# Designing a minibinder against a Bacteroidota carbohydrate-binding protein

The target is a carbohydrate-binding protein from Bacteroidota, possibly a single domain of a longer chain. The binder is a 74-residue minibinder. All structures and binding effects described here come from computation rather than measurement.

Target sequence: MTSGIQKALQNLNPYQKVEAETIAWSENIKAGQNKEVGSFITAKRNLAFTQIKSVEFGVEGAKKLTVRAGTTHNSKVEIEVRVDSQKGPLIATLKVPLTGGDNRWAMVSSEVLKTTGIHDVFFIFKGQAETDIAFLDYWMLTK

Starting binder: MRKLKILSPNEAEVELTEKEAEELTKLLRENGLEFNSSNVFLLDEDGNPITRATFFYSKDPQKLVDLIKEFLKQ

Modelled complex:
């Protein structure tokens, strides 16, 4: 099982699937597991976030961010992706579709605004529901 | 039918092929528009792949919407 502990001595390579629980810090996030996907996270309320440290975008950066995610809510649910701080530059926005449960997923992508080098990355979950805003299984960048 | 849905003053959505969504995004960027986009990968009623592209914008909303409408006429 992949732990939620990120290695402190190496930059994270985002050009592969990164499990959602690979986190340096988080607030209002809970872990879950199911047989189909293994580990995933749930954002418990509006403005829940994860922080991933030292993500290596490289000299050319990424063109696209892809997530496997879902929600049980019919209201608008989004993931804002920012670098360097919770209020840092916005680099991607994902609209999370109604999928109906933590065992039901969709693939969602967003273009990534030009970002190069090493950055902390923040996934910030937004929604009107009181709890369990969204589920996230993994994310990845592609060039 | 590719119909542009205006979800709010700052948000519009259309179902397209993945290639069309990429081309539309490029067109909007080439016209200097500021926006974010999100693409959900779905299947239509017949099982064919489609992309639901959502555009989030605050500046020049009429120009952005008009360009999308022009793109969809093709």
């Amino acid at each position: 099982m992949t732990s939620g502990i990120q290695k402190a001595l190496q930059n994270l390579n985002p050009y592969q699937k990164v499990e959602a629980e690979t986190i340096a810090w988080s607030e209002n996030i809970k872990a879950g597991q199911n047989k189909e996907v293994g580990s995933f996270i749930t954002a418990k309320r509006n403005l829940a976030f994860t922080q991933i440290k030292s993500v290596e975008f490289g000299v050319e950066g990424a063109k696209k961010l892809t997530v496997r995610a879902g929600t049980t809510h019919n209201s608008k649910v989004e993931i804002e992706v920012r670098v360097d701080s919770q209020k840092g530059p916005l680099i991607a926005t994902l609209k999370v579709p109604l999928t109906g449960g933590d065992n039901r997923w969709a693939m969602v992508s967003s273009e990534v605004l030009k970002t190069t080098g090493i950055h902390d990355v923040f996934f910030i979950f937004k929604g009107q529901a009181e709890t369990d805003i969204a589920f996230l299984d993994y994310w990845m960048l592609t060039k | 039918m590719r119909k542009l849905k205006i979800l709010s003053p700052n948000e519009a959505e259309v179902e397209l092929t993945e290639k069309e969504a990429e081309e539309l995004t490029k067109l909007l960027r080439e016209n200097g528009l500021e926006f974010n986009s999100s693409n959900v990968f779905l299947l239509d009623e017949d099982g064919n792949p489609i992309t639901r592209a959502t555009f989030f914008y605050s500046k020049d909303p009429q120009k952005l919407v008009d360009l999308i409408k022009e793109f969809l006429k093709q």

The site centres on two target strands, spanning Ile91 to Lys95 and Ala106 to Glu111. The binder's third strand runs along the latter, with backbone hydrogen bonds to target Met107, Ser109 and Ser110. Around this pairing, binder glutamates meet target Lys76 and Lys95, and binder Arg29 meets target Glu111. Each trial alters the binder and is compared with the best design so far.

## Trial 1: L7R/E11K/R29N/F56L

L7R/E11K/R29N/F56L gives a large predicted loss, with no reliable model of the complex. Binder Glu11 originally forms salt bridges with target Lys76 and Lys95, which a lysine would probably repel. The variant also gives up the Arg29 bridge to target Glu111 and the Phe56 ring against target Thr93 and Lys95, so no single cause stands out.

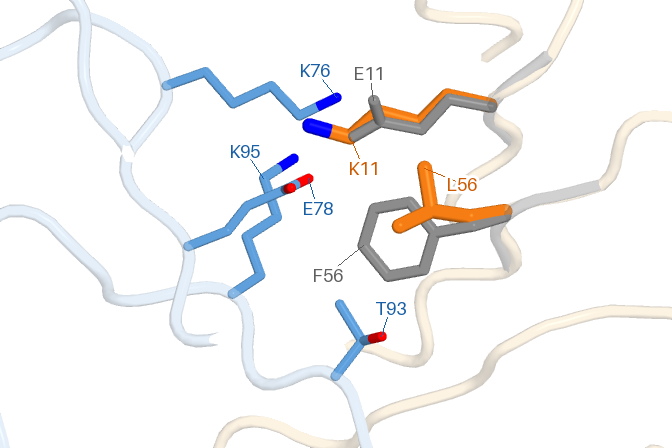
E11K and F56L overlaid on the earlier pose, with old side chains gray, new ones orange, and target Lys76, Glu78, Thr93 and Lys95 blue. Only one of the repeated predictions is pictured each time, with dashes for its possible hydrogen bonds; the text follows the consensus of the predictions, so the two can differ.

## Trial 2: N36F

With N36F, predicted affinity is higher. Asn36, on the binder's third strand, only grazes target Leu90, Thr93 and Leu113. Phenylalanine rests against these and also reaches Ile91 and Ala92, while binder Thr25 settles against target Glu111. The ring likely helps by covering a largely nonpolar patch that a small amide leaves exposed. Phe36 is carried forward.

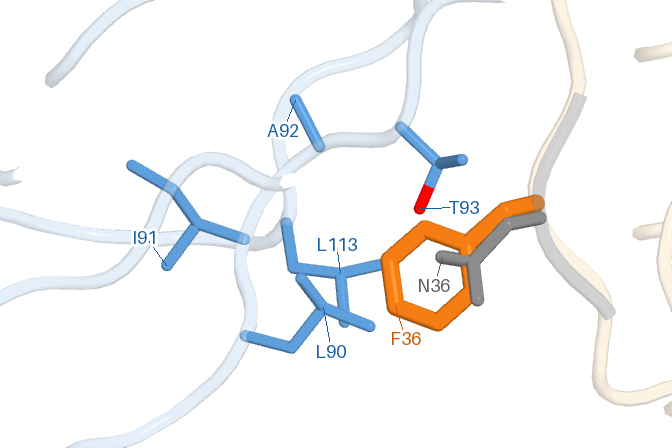
N36F beside target Leu90, Ile91, Ala92, Thr93 and Leu113.

## Trial 3: S38H

S38H ranks far lower and yields no dependable binding pose. Binder Ser38 lies against target Leu94 and Lys95 and hydrogen-bonds to the Lys95 backbone. Histidine is probably too bulky for this spot and poorly shaped to reproduce the short hydroxyl's bond.

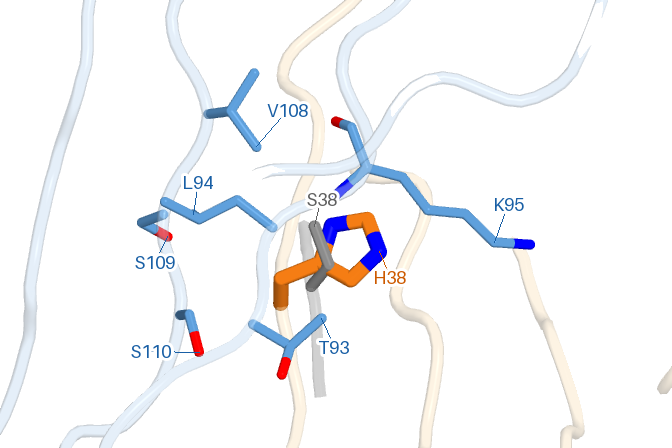
S38H among target Thr93 to Lys95 and Val108 to Ser110.

## Trial 4: E13F/R29K/F36Y/F41H

E13F/R29K/F36Y/F41H is expected to be a much weaker binder, and its placement on the target is uncertain. It removes the salt bridge from binder Glu13 to target Lys95 and changes the partner of target Glu111. It also makes both the ring on the Leu90 patch and the ring over target Met107 more polar. Any of these could contribute.

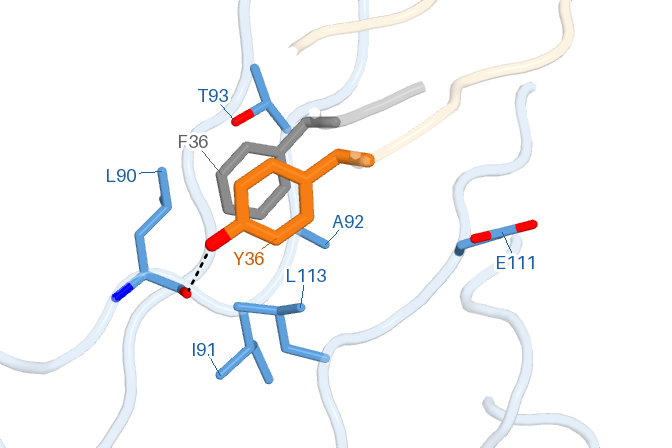
F36Y near target Leu90 to Thr93, Glu111 and Leu113.

## Trial 5: E11D

E11D ranks worse. Glutamate at this second-strand position bridges target Lys76 and Lys95, whereas aspartate reaches only Lys95. Binder Glu13 also loses its salt bridge, and Phe36 and Ser38 lose some packing, although Tyr57 gains a hydrogen bond to target Glu78. Since the charge is unchanged, side-chain length appears to matter here.

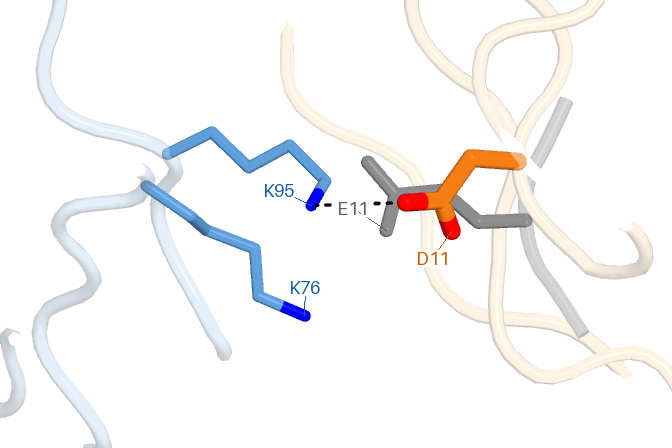
E11D with target Lys76 and Lys95.

## Trial 6: S37I/N39M

S37I/N39M leaves predicted affinity about the same. Both binder positions keep their backbone bonds, to target Ser110 and Ser109 respectively. Ile37 now leans on target Glu111 while binder Thr25 loses that contact, and binder Glu18 gains a salt bridge to target Lys64. The changes may offset one another, and the pair is not kept.

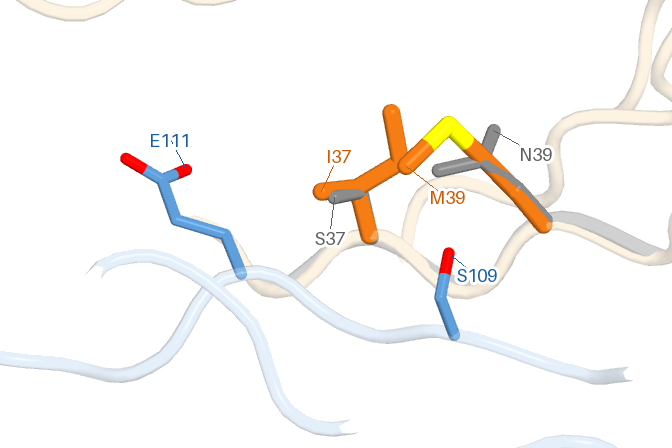
S37I and N39M alongside target Ser109 and Glu111.

## Trial 7: S37N/F41W

S37N/F41W brings a predicted gain. Binder Asn37 keeps the backbone bond to target Ser110, and adds packing against Glu111 and a hydrogen bond to its backbone. Trp41 retains phenylalanine's contacts with target Met107 and Ser109, extends to Thr66 and hydrogen-bonds to Ser109. Either the longer amide or the larger ring could be responsible, and both are carried forward.

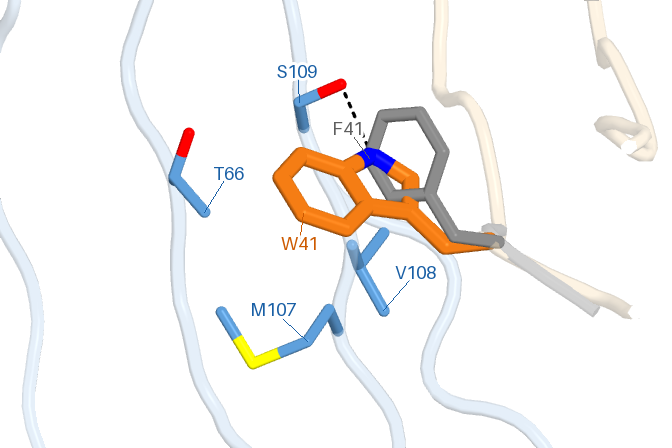
F41W with target Thr66, Met107, Val108 and Ser109.

## Trial 8: T25S/N39M

T25S/N39M ranks about level with the best design so far. On the binder's first helix, Thr25 presses against target Glu111, which the smaller serine scarcely reaches. Met39 preserves the backbone pairing with target Ser109, and the bridge from binder Glu18 to target Lys64 appears again. Neither replacement is retained here.

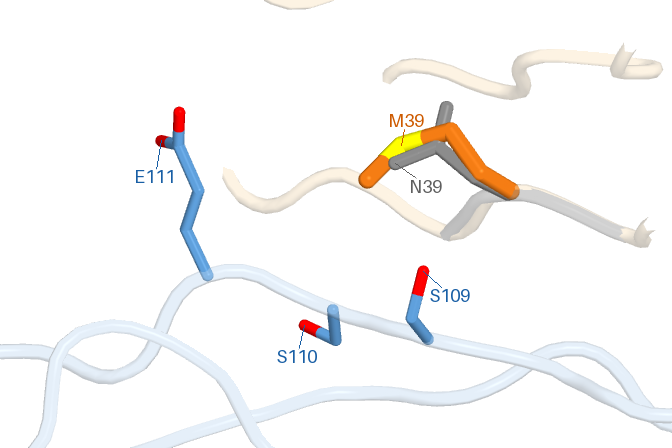
N39M next to target Ser109, Ser110 and Glu111.

## Trial 9: N39M

N39M alone ranks lower. The backbone pairing with target Ser109 survives, and binder Asn37 gains a hydrogen bond to target Glu111. However, binder Trp41 loses its contact with target Thr66 and its hydrogen bond to Ser109, and the Lys64 bridge does not form. This variant differs from trial 8 only at position 25, suggesting that serine there offsets the cost of Met39.

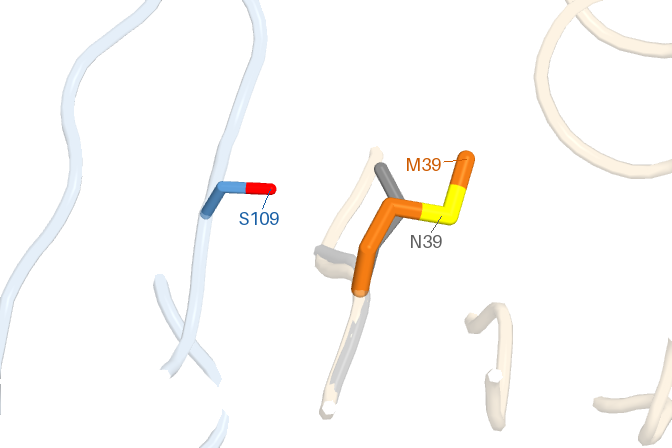
N39M opposite target Ser109.

## Trial 10: N37I

For N37I, predicted affinity is lower. Isoleucine keeps the backbone bond to target Ser110, but loses asparagine's packing on Glu111 and its hydrogen bond to that residue's backbone. Binder Trp41 also slips off target Thr66. With these neighbours, the polar amide seems the better fit.

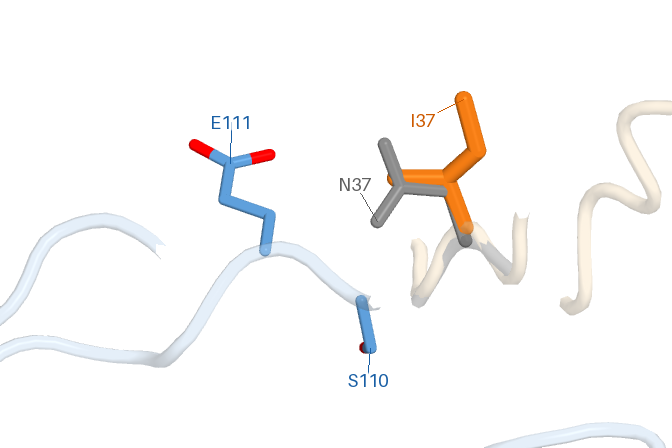
N37I beside target Ser110 and Glu111.

## Trial 11: T25S/N37I/N39M/W41D

T25S/N37I/N39M/W41D is expected to be a stronger binder. Binder Ser25 now hydrogen-bonds to target Glu111, Ile37 lies against the same residue, and Glu18 bridges to target Lys64. Asp41 gives up tryptophan's side-chain contacts, yet the backbone bonds from positions 37, 39 and 41 all persist.

N37I and N39M each rank worse alone, so their effects appear to depend on their neighbours. W41D is never tested separately and cannot be given the credit. All four replacements are carried forward.

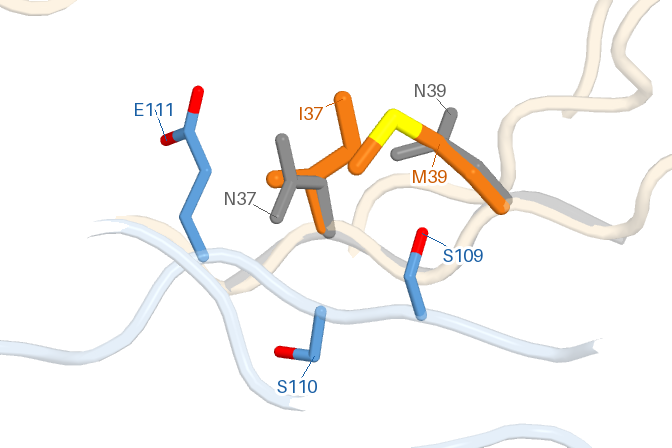
N37I and N39M along target Ser109, Ser110 and Glu111.

## Trial 12: L7F/F36W/I37T/S38G

L7F/F36W/I37T/S38G ranks far worse, and no convincing complex emerges. Tryptophan may be too large for the target's Leu90 patch, threonine offers Glu111 less packing surface, and glycine lacks the hydroxyl that meets the Lys95 backbone. Binder Leu7 has only marginal contact with that lysine to begin with. These effects cannot be separated.

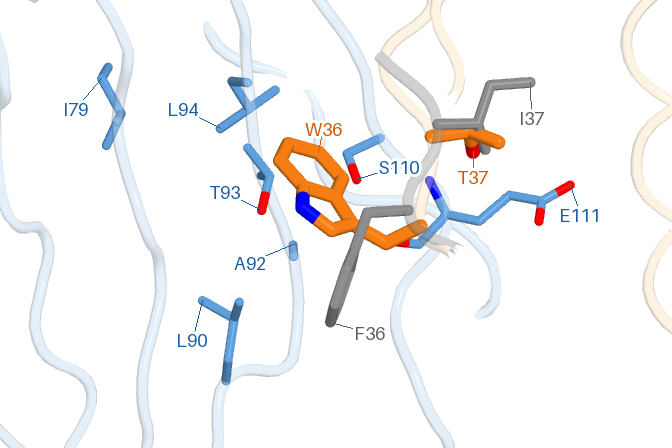
F36W and I37T overlaid on the earlier pose, near target Leu90, Ala92, Thr93, Leu94, Ser110 and Glu111.

## Trial 13: L7Y/E13M/R29K/F35M

Predicted affinity is much lower for L7Y/E13M/R29K/F35M, whose binding pose is unresolved. Methionine cannot replace the salt bridge from binder Glu13 to target Lys95, and lysine may engage target Glu111 differently from arginine. Binder Leu7 and the loop residue Phe35 merely brush the target, though changing them might affect the binder's own fold.

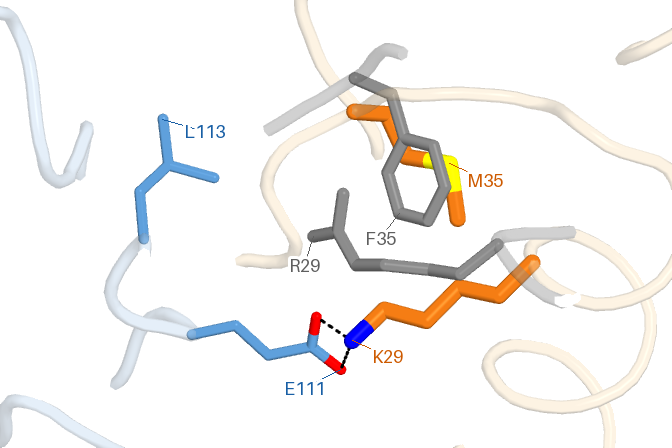
R29K and F35M near target Glu111 and Leu113.

## Trial 14: S25A/R29N/F36V/I37V

S25A/R29N/F36V/I37V produces a large predicted loss and no trustworthy pose. Binder Ser25, Arg29 and Ile37 all contact target Glu111, and the variant takes away their hydroxyl, positive charge and a methyl group, respectively. Valine at 36 would also cover less of the target's nonpolar patch. The loss may be cumulative.

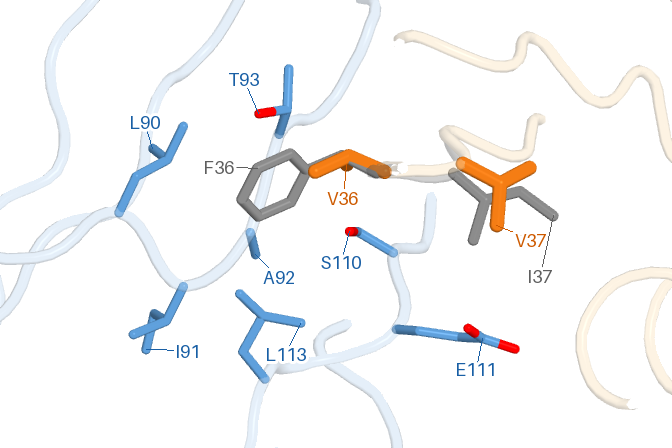
F36V and I37V overlaid on the earlier pose, with target Leu90 to Thr93, Ser110, Glu111 and Leu113.

## Trial 15: E18R/E22Y/R29Q/D41T

E18R/E22Y/R29Q/D41T ranks much lower and cannot be placed reliably on the target. Arginine at 18 puts a positive charge where glutamate pairs with target Lys64, and Gln29 cannot form a salt bridge with target Glu111. Binder Glu22 only skims Lys64, and Asp41 binds through its backbone. The charge changes are plausible causes, but neither is isolated.

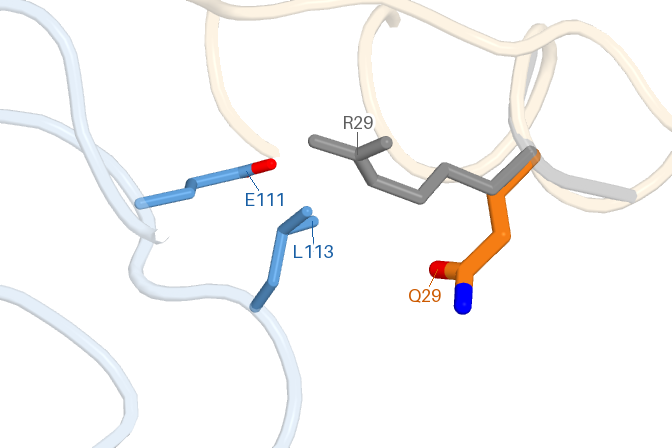
R29Q overlaid on the earlier pose, beside target Glu111 and Leu113.

## Trial 16: R29H/F56Q

R29H/F56Q makes little difference to predicted affinity. Binder His29 hydrogen-bonds to target Glu111 in place of the salt bridge. On the fourth strand, Gln56 trades packing against target Thr93 and Lys95 for hydrogen bonds to Glu78 and Thr93, and binder Glu11 no longer sits near the like-charged Glu78.

Arg29 is therefore replaceable in this combination, which cautions against blaming it alone for earlier losses. The pair is not kept.

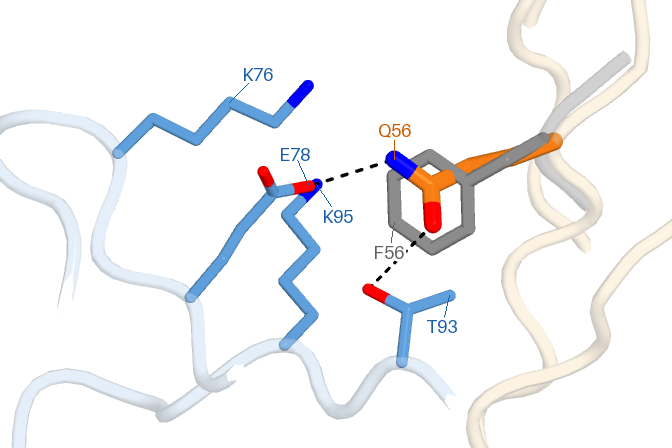
F56Q among target Lys76, Glu78, Thr93 and Lys95.

## Trial 17: I37H

I37H is expected to be a far weaker binder. Histidine keeps the backbone bond to target Ser110 and the packing against Glu111, and even adds a hydrogen bond to Glu111. The contacts do not explain the loss, and Ile37 stays.

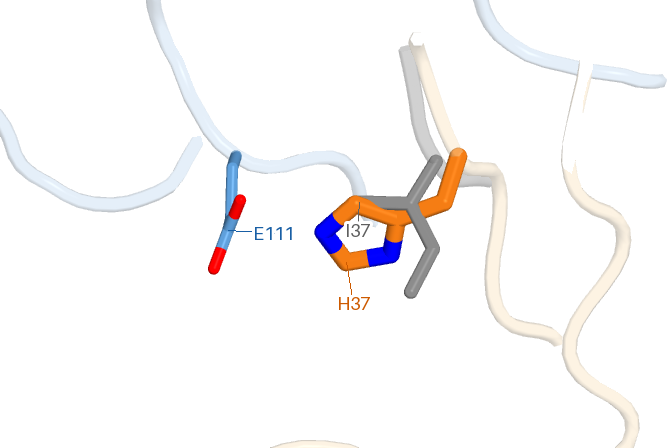
I37H next to target Glu111.

## The final design

The best design overall comes from trial 11. It carries T25S/N36F/S37I/N39M/F41D relative to the start, ranks far higher than the starting binder, and has a confidently modelled interface.

Final binder: MRKLKILSPNEAEVELTEKEAEELSKLLRENGLEFFISMVDLLDEDGNPITRATFFYSKDPQKLVDLIKEFLKQ

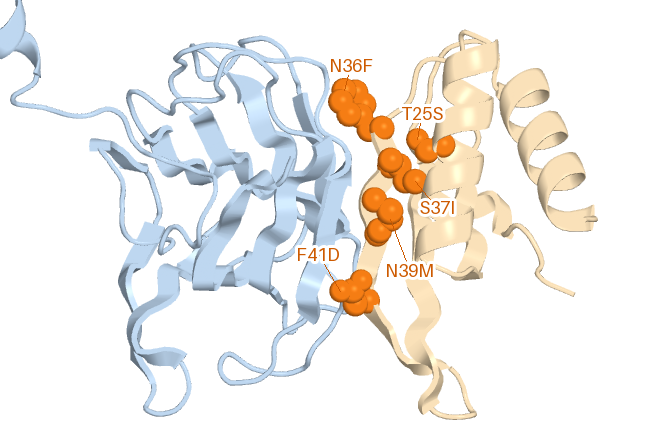
The whole final complex, with the target pale blue, the binder pale orange, and side chains that differ from the start as orange spheres.

## What this target wants

The predictions favor a binder strand whose positions 37, 39 and 41 bond through their backbone to target Ser110, Ser109 and Met107. Their side chains are best chosen together, and Ile37, Met39 and Asp41 rank highest in combination with Ser25. On the same strand, the models favor phenylalanine at 36 over the target's Leu90 to Thr93 and Leu113 patch, and a small serine at 38 against Leu94 and Lys95. Binder Val40 supplies nonpolar packing against target Pro97 and Val108.

Around the strand, the favored design answers target Lys76 and Lys95 with a full-length glutamate at 11, supported by Glu13 at Lys95, and meets Lys64 with Glu18. Target Glu111 takes hydrogen-bond donors or a positive charge from binder positions 25 and 29. Position 56 covers target Thr93 with phenylalanine, though glutamine is tolerated alongside His29.

The clearest things to avoid, by these predictions, are histidine at 37 or 38 and aspartate at 11. Removing or reversing the acidic charges facing the target's lysines also looks risky, although that evidence comes only from combined replacements.